The target is a peptidase S26 domain-containing protein from the Burkholderia cepacia complex.

Target sequence: MYSIGWNNSPSLPGTVHLVSRWDKTPRYDERIEFTWRGKRFLPRGVDHVSFVKEVAGLPGDTIIVVNDSPCNLVDYYCRAEHTKAVKVFVKRADGKVVPIGVAKPYTRKSQTLETVHAGTVPTGYVFVRGTHPDSLDSRYVDGGLVKLSDIQGVAKWWF

Starting binder, a 65-residue minibinder: QFKMEFLSIVENKDGTYTVRFDLLVLVKGKLEEFLVIKALKNKKEALKLVKNKEKFGEKIEKFLN

The predicted pose of the binder on its target:
Amino acid sequence: MYSIGWNNSPSLPGTVHLVSRWDKTPRYDERIEFTWRGKRFLPRGVDHVSFVKEVAGLPGDTIIVVNDSPCNLVDYYCRAEHTKAVKVFVKRADGKVVPIGVAKPYTRKSQTLETVHAGTVPTGYVFVRGTHPDSLDSRYVDGGLVKLSDIQGVAKWWF
Amino acid sequence: QFKMEFLSIVENKDGTYTVRFDLLVLVKGKLEEFLVIKALKNKKEALKLVKNKEKFGEKIEKFLN
């Protein structure tokens, strides 16, 4: 069942974020407001949107991607592999491996989404995550990793 | 003591509305400036928040102090 709502809202309804205009330093498990540079799903005439997401990974951290498909057959029944999900983790500088969640290579309209590639978070970028299963965050290549220069501020409080 | 100014109200694709304010506020004697972001379920609730921005600012100030 692939009922994923496309949502460019920076937060869940009811939550208030107080985002500092001065502090733009990304830190593990803090929320940042940033310009999302993804292009694929923007409304026509919109160049960018702003999101609030948690920082899960910093430059130098390791992105780990493992297959989350129950399908282990190599024949016809596994040809729907383009819809296969992956589990994504980030190994932090202290060696801690944090779960990010499942990335689904499709939308509810069956459009293909490129999931993040395993590797190192490059210098000048951070890995962000949302809590919703369908969060459009660093699990996906389009808009994925967040440039430090696109960080607008650190959320100091939310409630 | 605070000063809260309405910045924007934007309809999201899921039908929720995001409201943004600029808040200048004293937090334990220090002047701080925040972008205040809140998403609401519908336009009526978003407009109500904008109309009541002073009450909303007061609640945030109390929360911070």

All structures and changes in binding described here are computational predictions, and none has been confirmed by measurement.

Candidate 1 changes L to V at position 7, which grazes target R21, and F to L at position 34, which lies against target L18, V19, S20, K156 and W157. These edits are predicted to favor binding, and both are kept. V7 has no steady contact and L34 touches only W157, but binder R20 gains a salt bridge to target E33, while binder E32 and I60 reach target W157 and F159. The smaller leucine may let its neighbors settle closer.

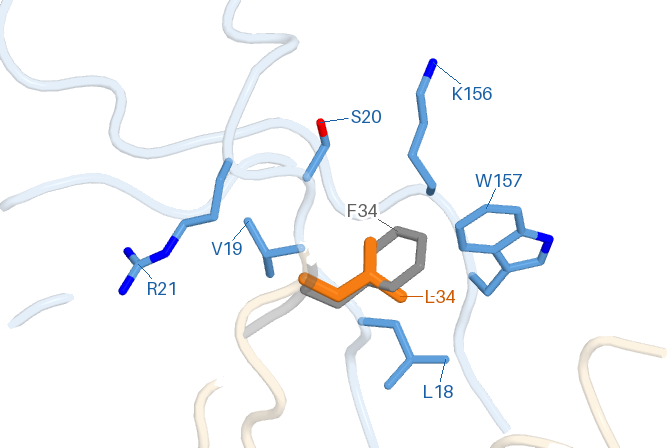
F to L at binder position 34 beside target L18, V19 and W157, with the old side chain gray, the new one orange and target residues blue. In every panel, a dashed line is a polar contact in that particular model; the text follows the consensus of the predictions, so the two can differ.

Candidate 2 changes E to T at position 32 and F to K at position 63. Both old residues rest on target W157, and F63 also meets F159. For this pair, predicted binding is far lower than in the best design so far. No reliable pose emerges, perhaps because both contacts with W157 are disturbed at once.

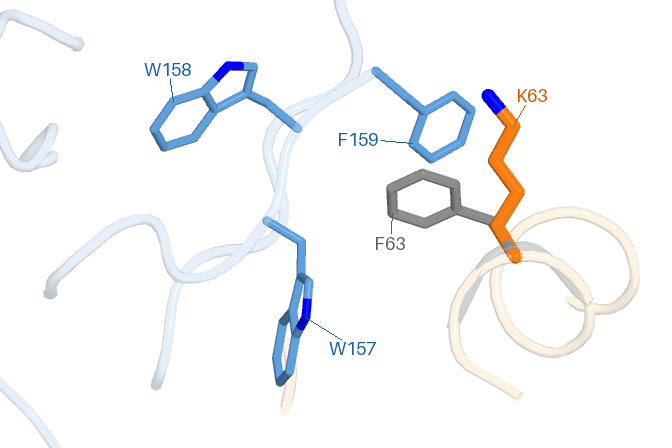
F to K at position 63, overlaid on the earlier pose near target W157 and F159.

Candidate 3 changes K to G at position 13, a loop residue touching target F41, and L to T at position 35, which touches target R21 and forms a backbone hydrogen bond with V19. Carrying these edits, the binder is expected to bind better, and it becomes the best design so far. G13 only brushes the target, and T35 keeps just the backbone bond. The contacts do not explain the gain, though threonine generally suits strands.

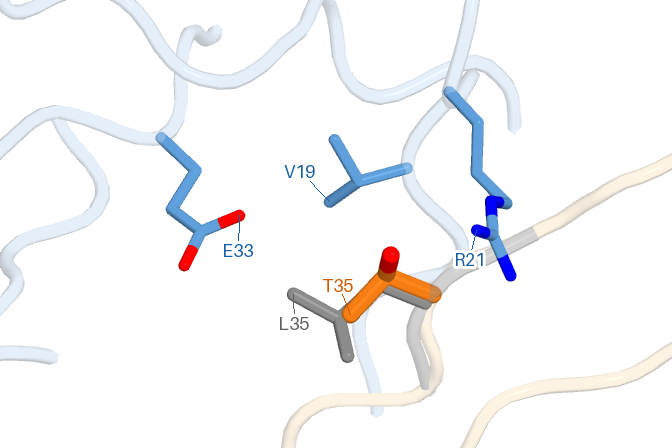
L to T at position 35, near target V19, R21 and E33.

Candidate 4 changes R to S at position 20, which bonds to target E33 and S50, and L to V at position 34, which rests on target W157. These two strand edits weaken predicted binding and are dropped. V34 adds contacts with target L18 and V19, but S20 holds nothing steadily. Serine is probably too short to replace arginine's interactions.

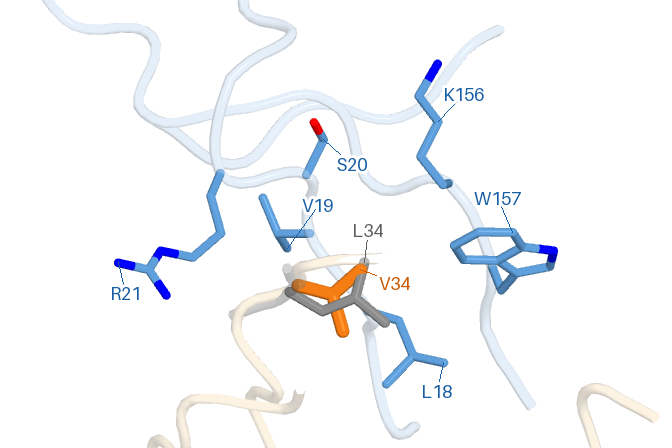
L to V at position 34, near target L18, V19 and W157.

Candidate 5 changes E to R at position 33, which hydrogen-bonds to target W22 and the backbone of R21, and L to Y at position 64, a helix residue against target L18 and W157. The pair appears highly detrimental to modelled binding and is discarded. The complex has no dependable pose. Arginine could repel target R21, or tyrosine could crowd leucine's site.

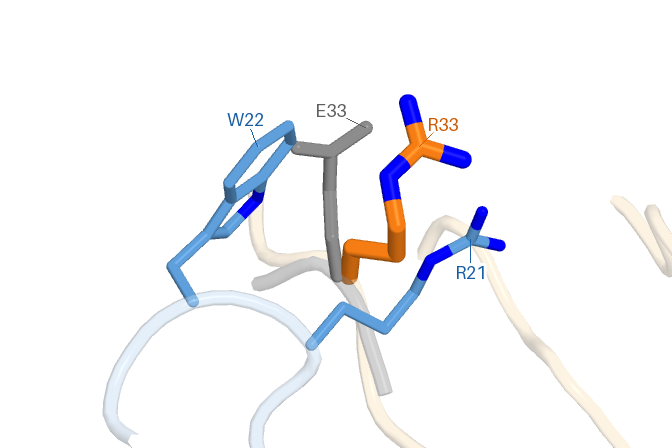
E to R at position 33, overlaid on the earlier pose near target R21 and W22.

Candidate 6 changes E to A at position 33, beside target R21 and W22, and F to K at position 63, against target W157 and F159. This variant is predicted to bind about as well as the best design so far, which stays. A33 keeps the backbone bond, K63 touches F159, and binder L31 reaches target W22. Since lysine is tolerated here, candidate 2 may have suffered from T32 or from the combination.

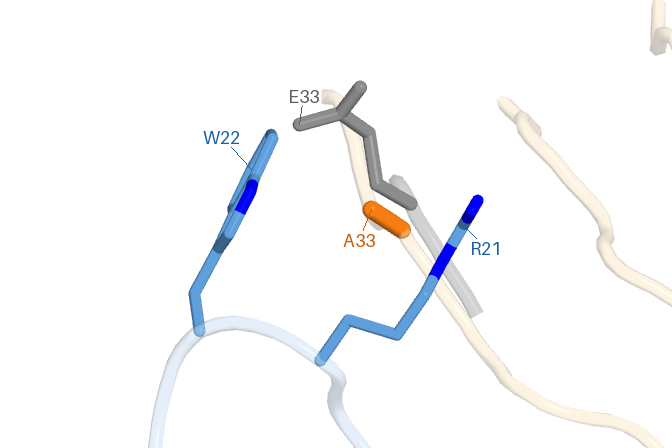
E to A at position 33, near target R21 and W22.

Candidate 7 changes G to K at position 13, which skims target N8, F41 and P43, and L to F at position 34, on target W157. Restoring these starting residues is predicted to disfavor binding, so G13 and L34 stay. K13 meets target W6 and F34 spreads over more of the target, but binder E32 loses target K156 and W157, and binder I60 loses F159. This mirrors candidate 1, suggesting that the ring displaces its neighbors.

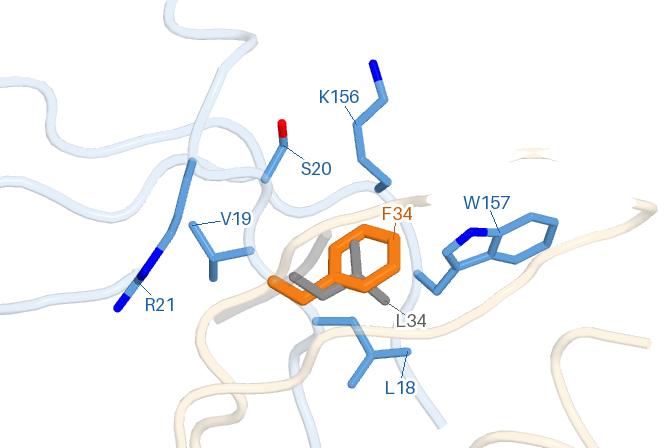
L to F at position 34, near target L18, V19, K156 and W157.

Candidate 8 changes D to P at position 14, a loop residue hydrogen-bonded to target N8 and S9, and L to W at position 64, against target L18 and W157. With these edits, computed binding is much lower, and neither is kept. The binder cannot be placed with confidence. Proline may distort the loop, but a large aromatic at position 64 is a feature shared with candidate 5.

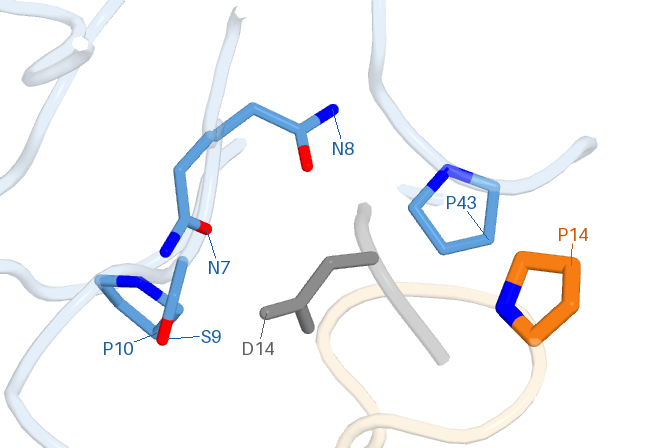
D to P at position 14, overlaid on the earlier pose near target N8 and S9.

Candidate 9 changes R to Y at position 20, bonded to target E33 and S50, and E to Y at position 32, which forms a salt bridge with target K156 and leans on W157. Carrying both, the binder is expected to bind like the best design so far, which is retained. Y20 hydrogen-bonds to the backbone of target S50, Y32 moves onto target W22, and binder E33 loses its bonds. The new contacts seem to offset the lost ones.

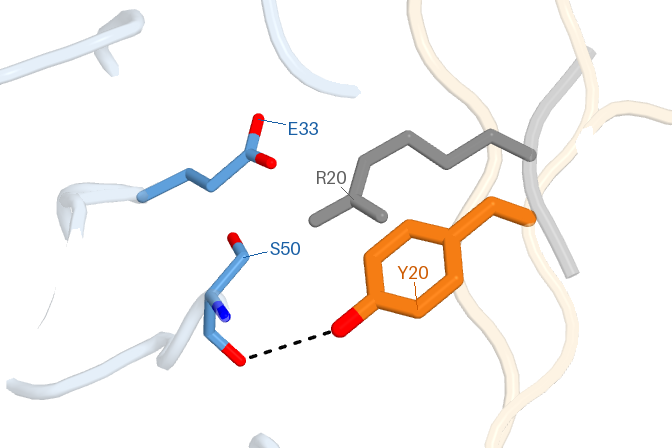
R to Y at position 20, near target E33 and S50.

Candidate 10 changes D to Y at position 22, which has a salt bridge to target R21, and E to D at position 33, bonded to target W22 and the backbone of R21. These strand edits strengthen predicted binding and are carried forward. Y22 lies against R21, while D33 takes over the salt bridge and keeps the earlier bonds. The arginine probably benefits from having both an aromatic ring and an acid nearby, though neither edit is tested alone.

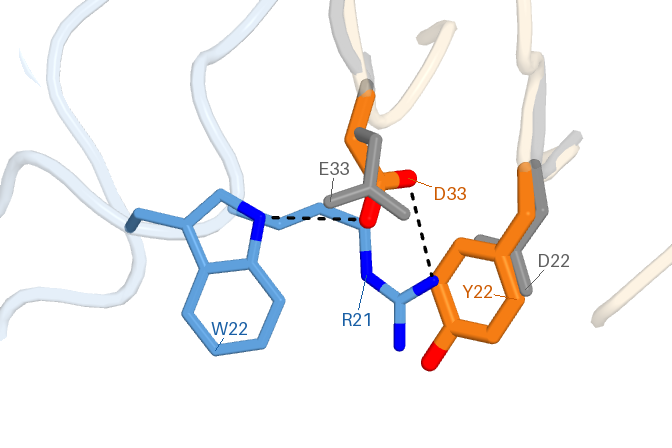
E to D at position 33 and D to Y at position 22, near target R21 and W22.

Candidate 11 changes T to M at position 35, backbone-bonded to target V19, and K to S at position 38, against target G14 and V16. The pair appears very damaging to predicted binding and is set aside. No trustworthy pose remains. The strand pairing may be disturbed, but the contacts do not show which edit is responsible.

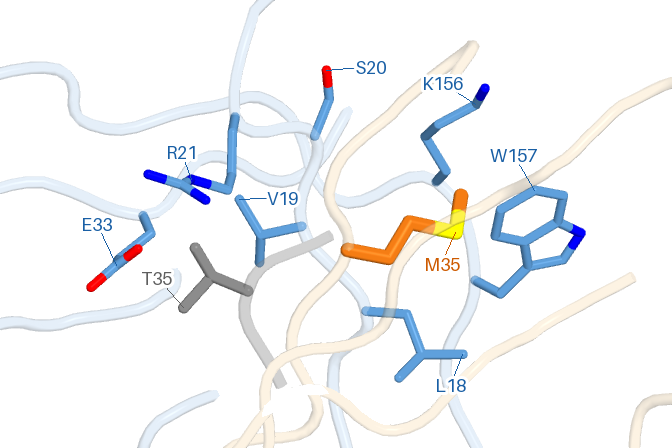
T to M at position 35, overlaid on the earlier pose near target V19, R21 and E33.

Candidate 12 changes Y to F at position 22, on target R21, and F to Y at position 63, on target W157 and F159. The variant is computed to bind about equally and is not adopted. Both rings keep their partners, and Y63 adds a hydrogen bond to the backbone of target W158. Neither hydroxyl seems to matter much.

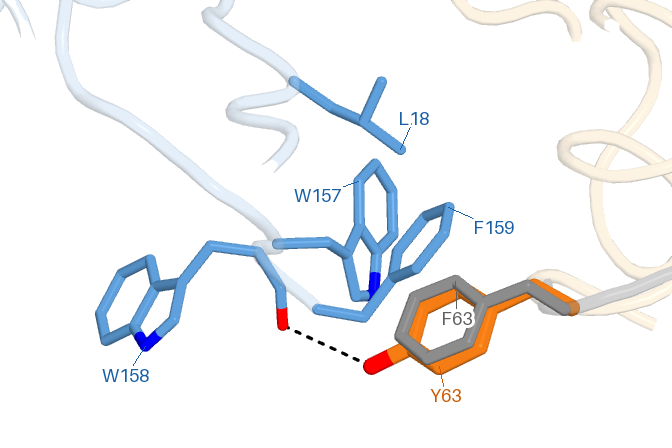
F to Y at position 63, near target W157, W158 and F159.

Candidate 13 changes F to Y at position 63, against target W157 and F159, and L to I at position 64, against target L18 and W157. These edits have a neutral predicted influence on binding, so the best design so far stands. Y63 now touches only F159, while I64 keeps both partners, probably because it matches leucine in size and hydrophobicity.

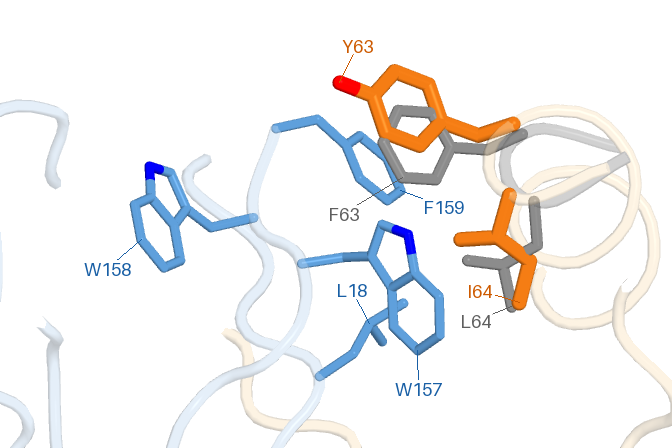
F to Y at position 63 and L to I at position 64, near target L18, W157 and F159.

Candidate 14 changes K to A at position 38, against target G14 and V16, and A to G at position 39, backbone-bonded to target G14. For this pair, modelled binding is steady, and neither edit is kept. A38 makes only light contact, while G39 bonds to the backbones of G14 and T15. This end of the strand seems to need little from its side chains.

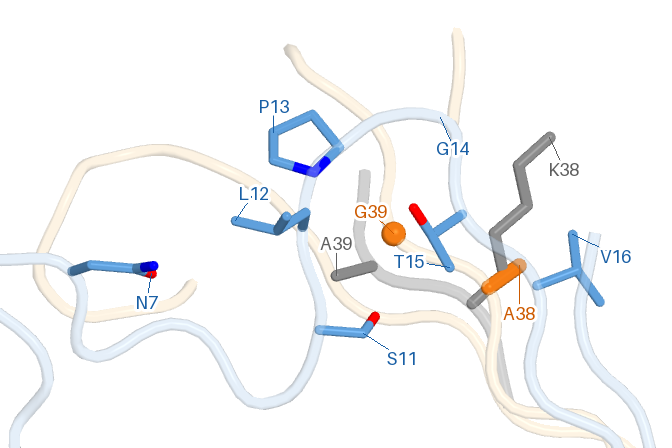
A to G at position 39 and K to A at position 38, near target G14, T15 and V16.

Candidate 15 changes Y to D at position 22, on target R21, and L to A at position 64, on target L18 and W157. So edited, the binder is predicted to bind far worse than the best design so far. Neither new residue holds a steady contact, and binder E11, E32 and I60 also lose partners. Earlier designs tolerate D22, so the likelier cause is that alanine cannot fill leucine's site.

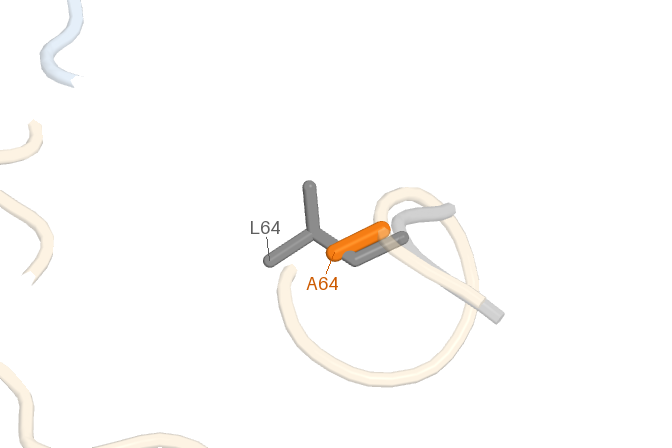
L to A at position 64, with the old binder overlaid on the new pose and no target residue close enough to draw.

Candidate 16 changes V to M at position 36, on target L18, and F to M at position 56, on target V16. These strand and helix edits leave predicted binding essentially as is and are not carried forward. M36 reaches both V16 and L18, and M56 stays on V16. Methionine presumably supplies enough nonpolar surface at both sites.

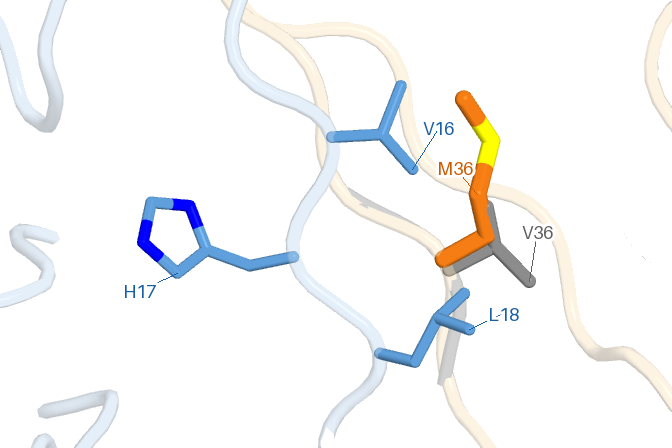
V to M at position 36, near target V16, H17 and L18.

Candidate 17 changes V to T at position 36, on target L18, and F to M at position 56, on target V16. The pair appears severely detrimental to computed binding and is dropped. No convincing pose forms. Only position 36 differs from candidate 16, which implicates threonine, probably because its hydroxyl is poorly suited to a hydrophobic site.

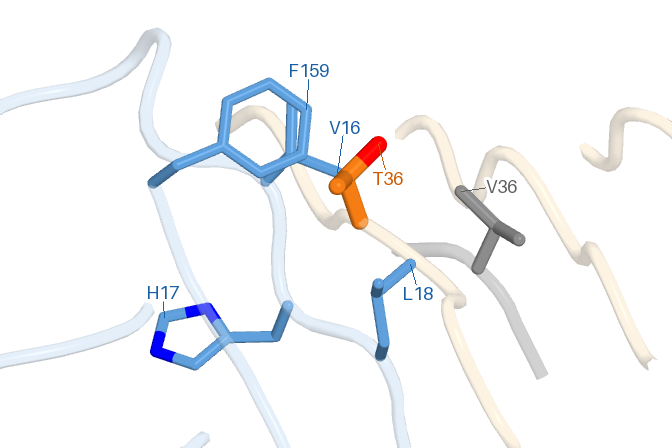
V to T at position 36, overlaid on the earlier pose near target V16 and L18.

Candidate 18 changes V to T at position 10, which grazes target V46 and H48, and A to P at position 39, backbone-bonded to target G14. This variant is expected to bind about equally and is not kept. T10 has no steady partner, and P39 trades the backbone bond for contact with target T15. Both positions seem peripheral.

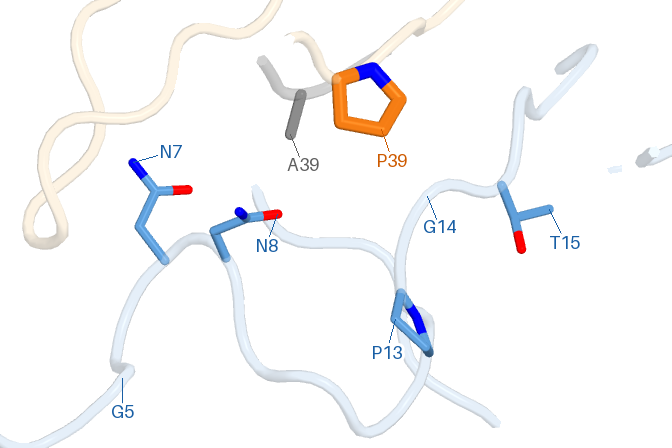
A to P at position 39, near target G14 and T15.

Candidate 19 changes D to S at position 14, which now only brushes target W6, and A to G at position 39, backbone-bonded to target G14. The edits are predicted to have a neutral effect on binding and are left out. S14 makes no steady contact and G39 loses the backbone bond, again suggesting that this bond is dispensable.

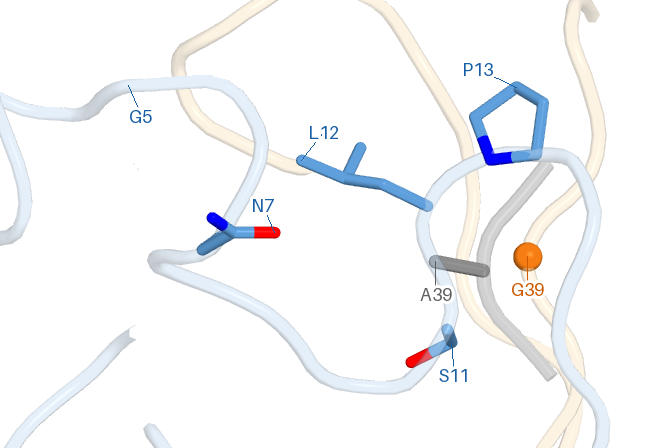
A to G at position 39, near target S11, L12 and P13.

The best design overall is candidate 10, which has a confidently modelled interface and is predicted to bind far better than the start. It carries V7, G13, Y22, D33, L34 and T35.

Final sequence: QFKMEFVSIVENGDGTYTVRFYLLVLVKGKLEDLTVIKALKNKKEALKLVKNKEKFGEKIEKFLN

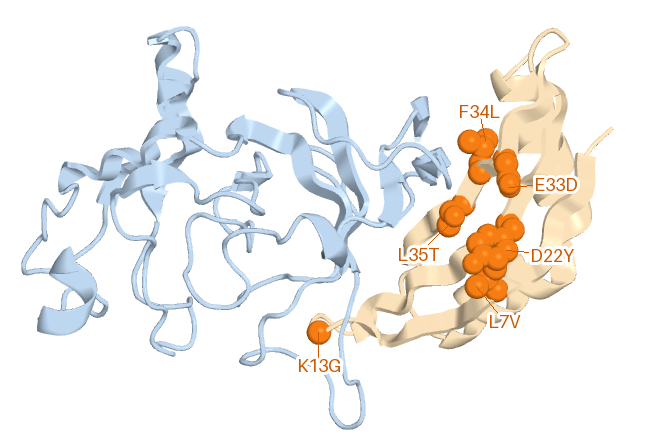
The final complex, with the target pale blue, the binder pale orange and side chains that differ from the start as orange spheres.

The predictions favor a binder strand whose positions 33, 35 and 37 pair with the backbone of target R21, V19 and H17, backed by hydrophobic cover for target V16, L18, W157 and F159. Binder position 36 needs a nonpolar side chain such as valine or methionine, and position 64 does best with leucine or isoleucine. Leucine is preferred at 34, where more contacts do not bring better predicted binding.

Around this core, the predictions favor an aromatic at binder position 22 together with aspartate at 33 for target R21, and long side chains at 20 and 32 that can reach the target. Positions 39, 56 and 63 are more forgiving. The clearest thing to avoid is threonine at 36. Alanine or a large aromatic at 64, threonine at 32, arginine at 33, proline at 14, and methionine at 35 with serine at 38 all accompany large predicted losses, though only as paired edits.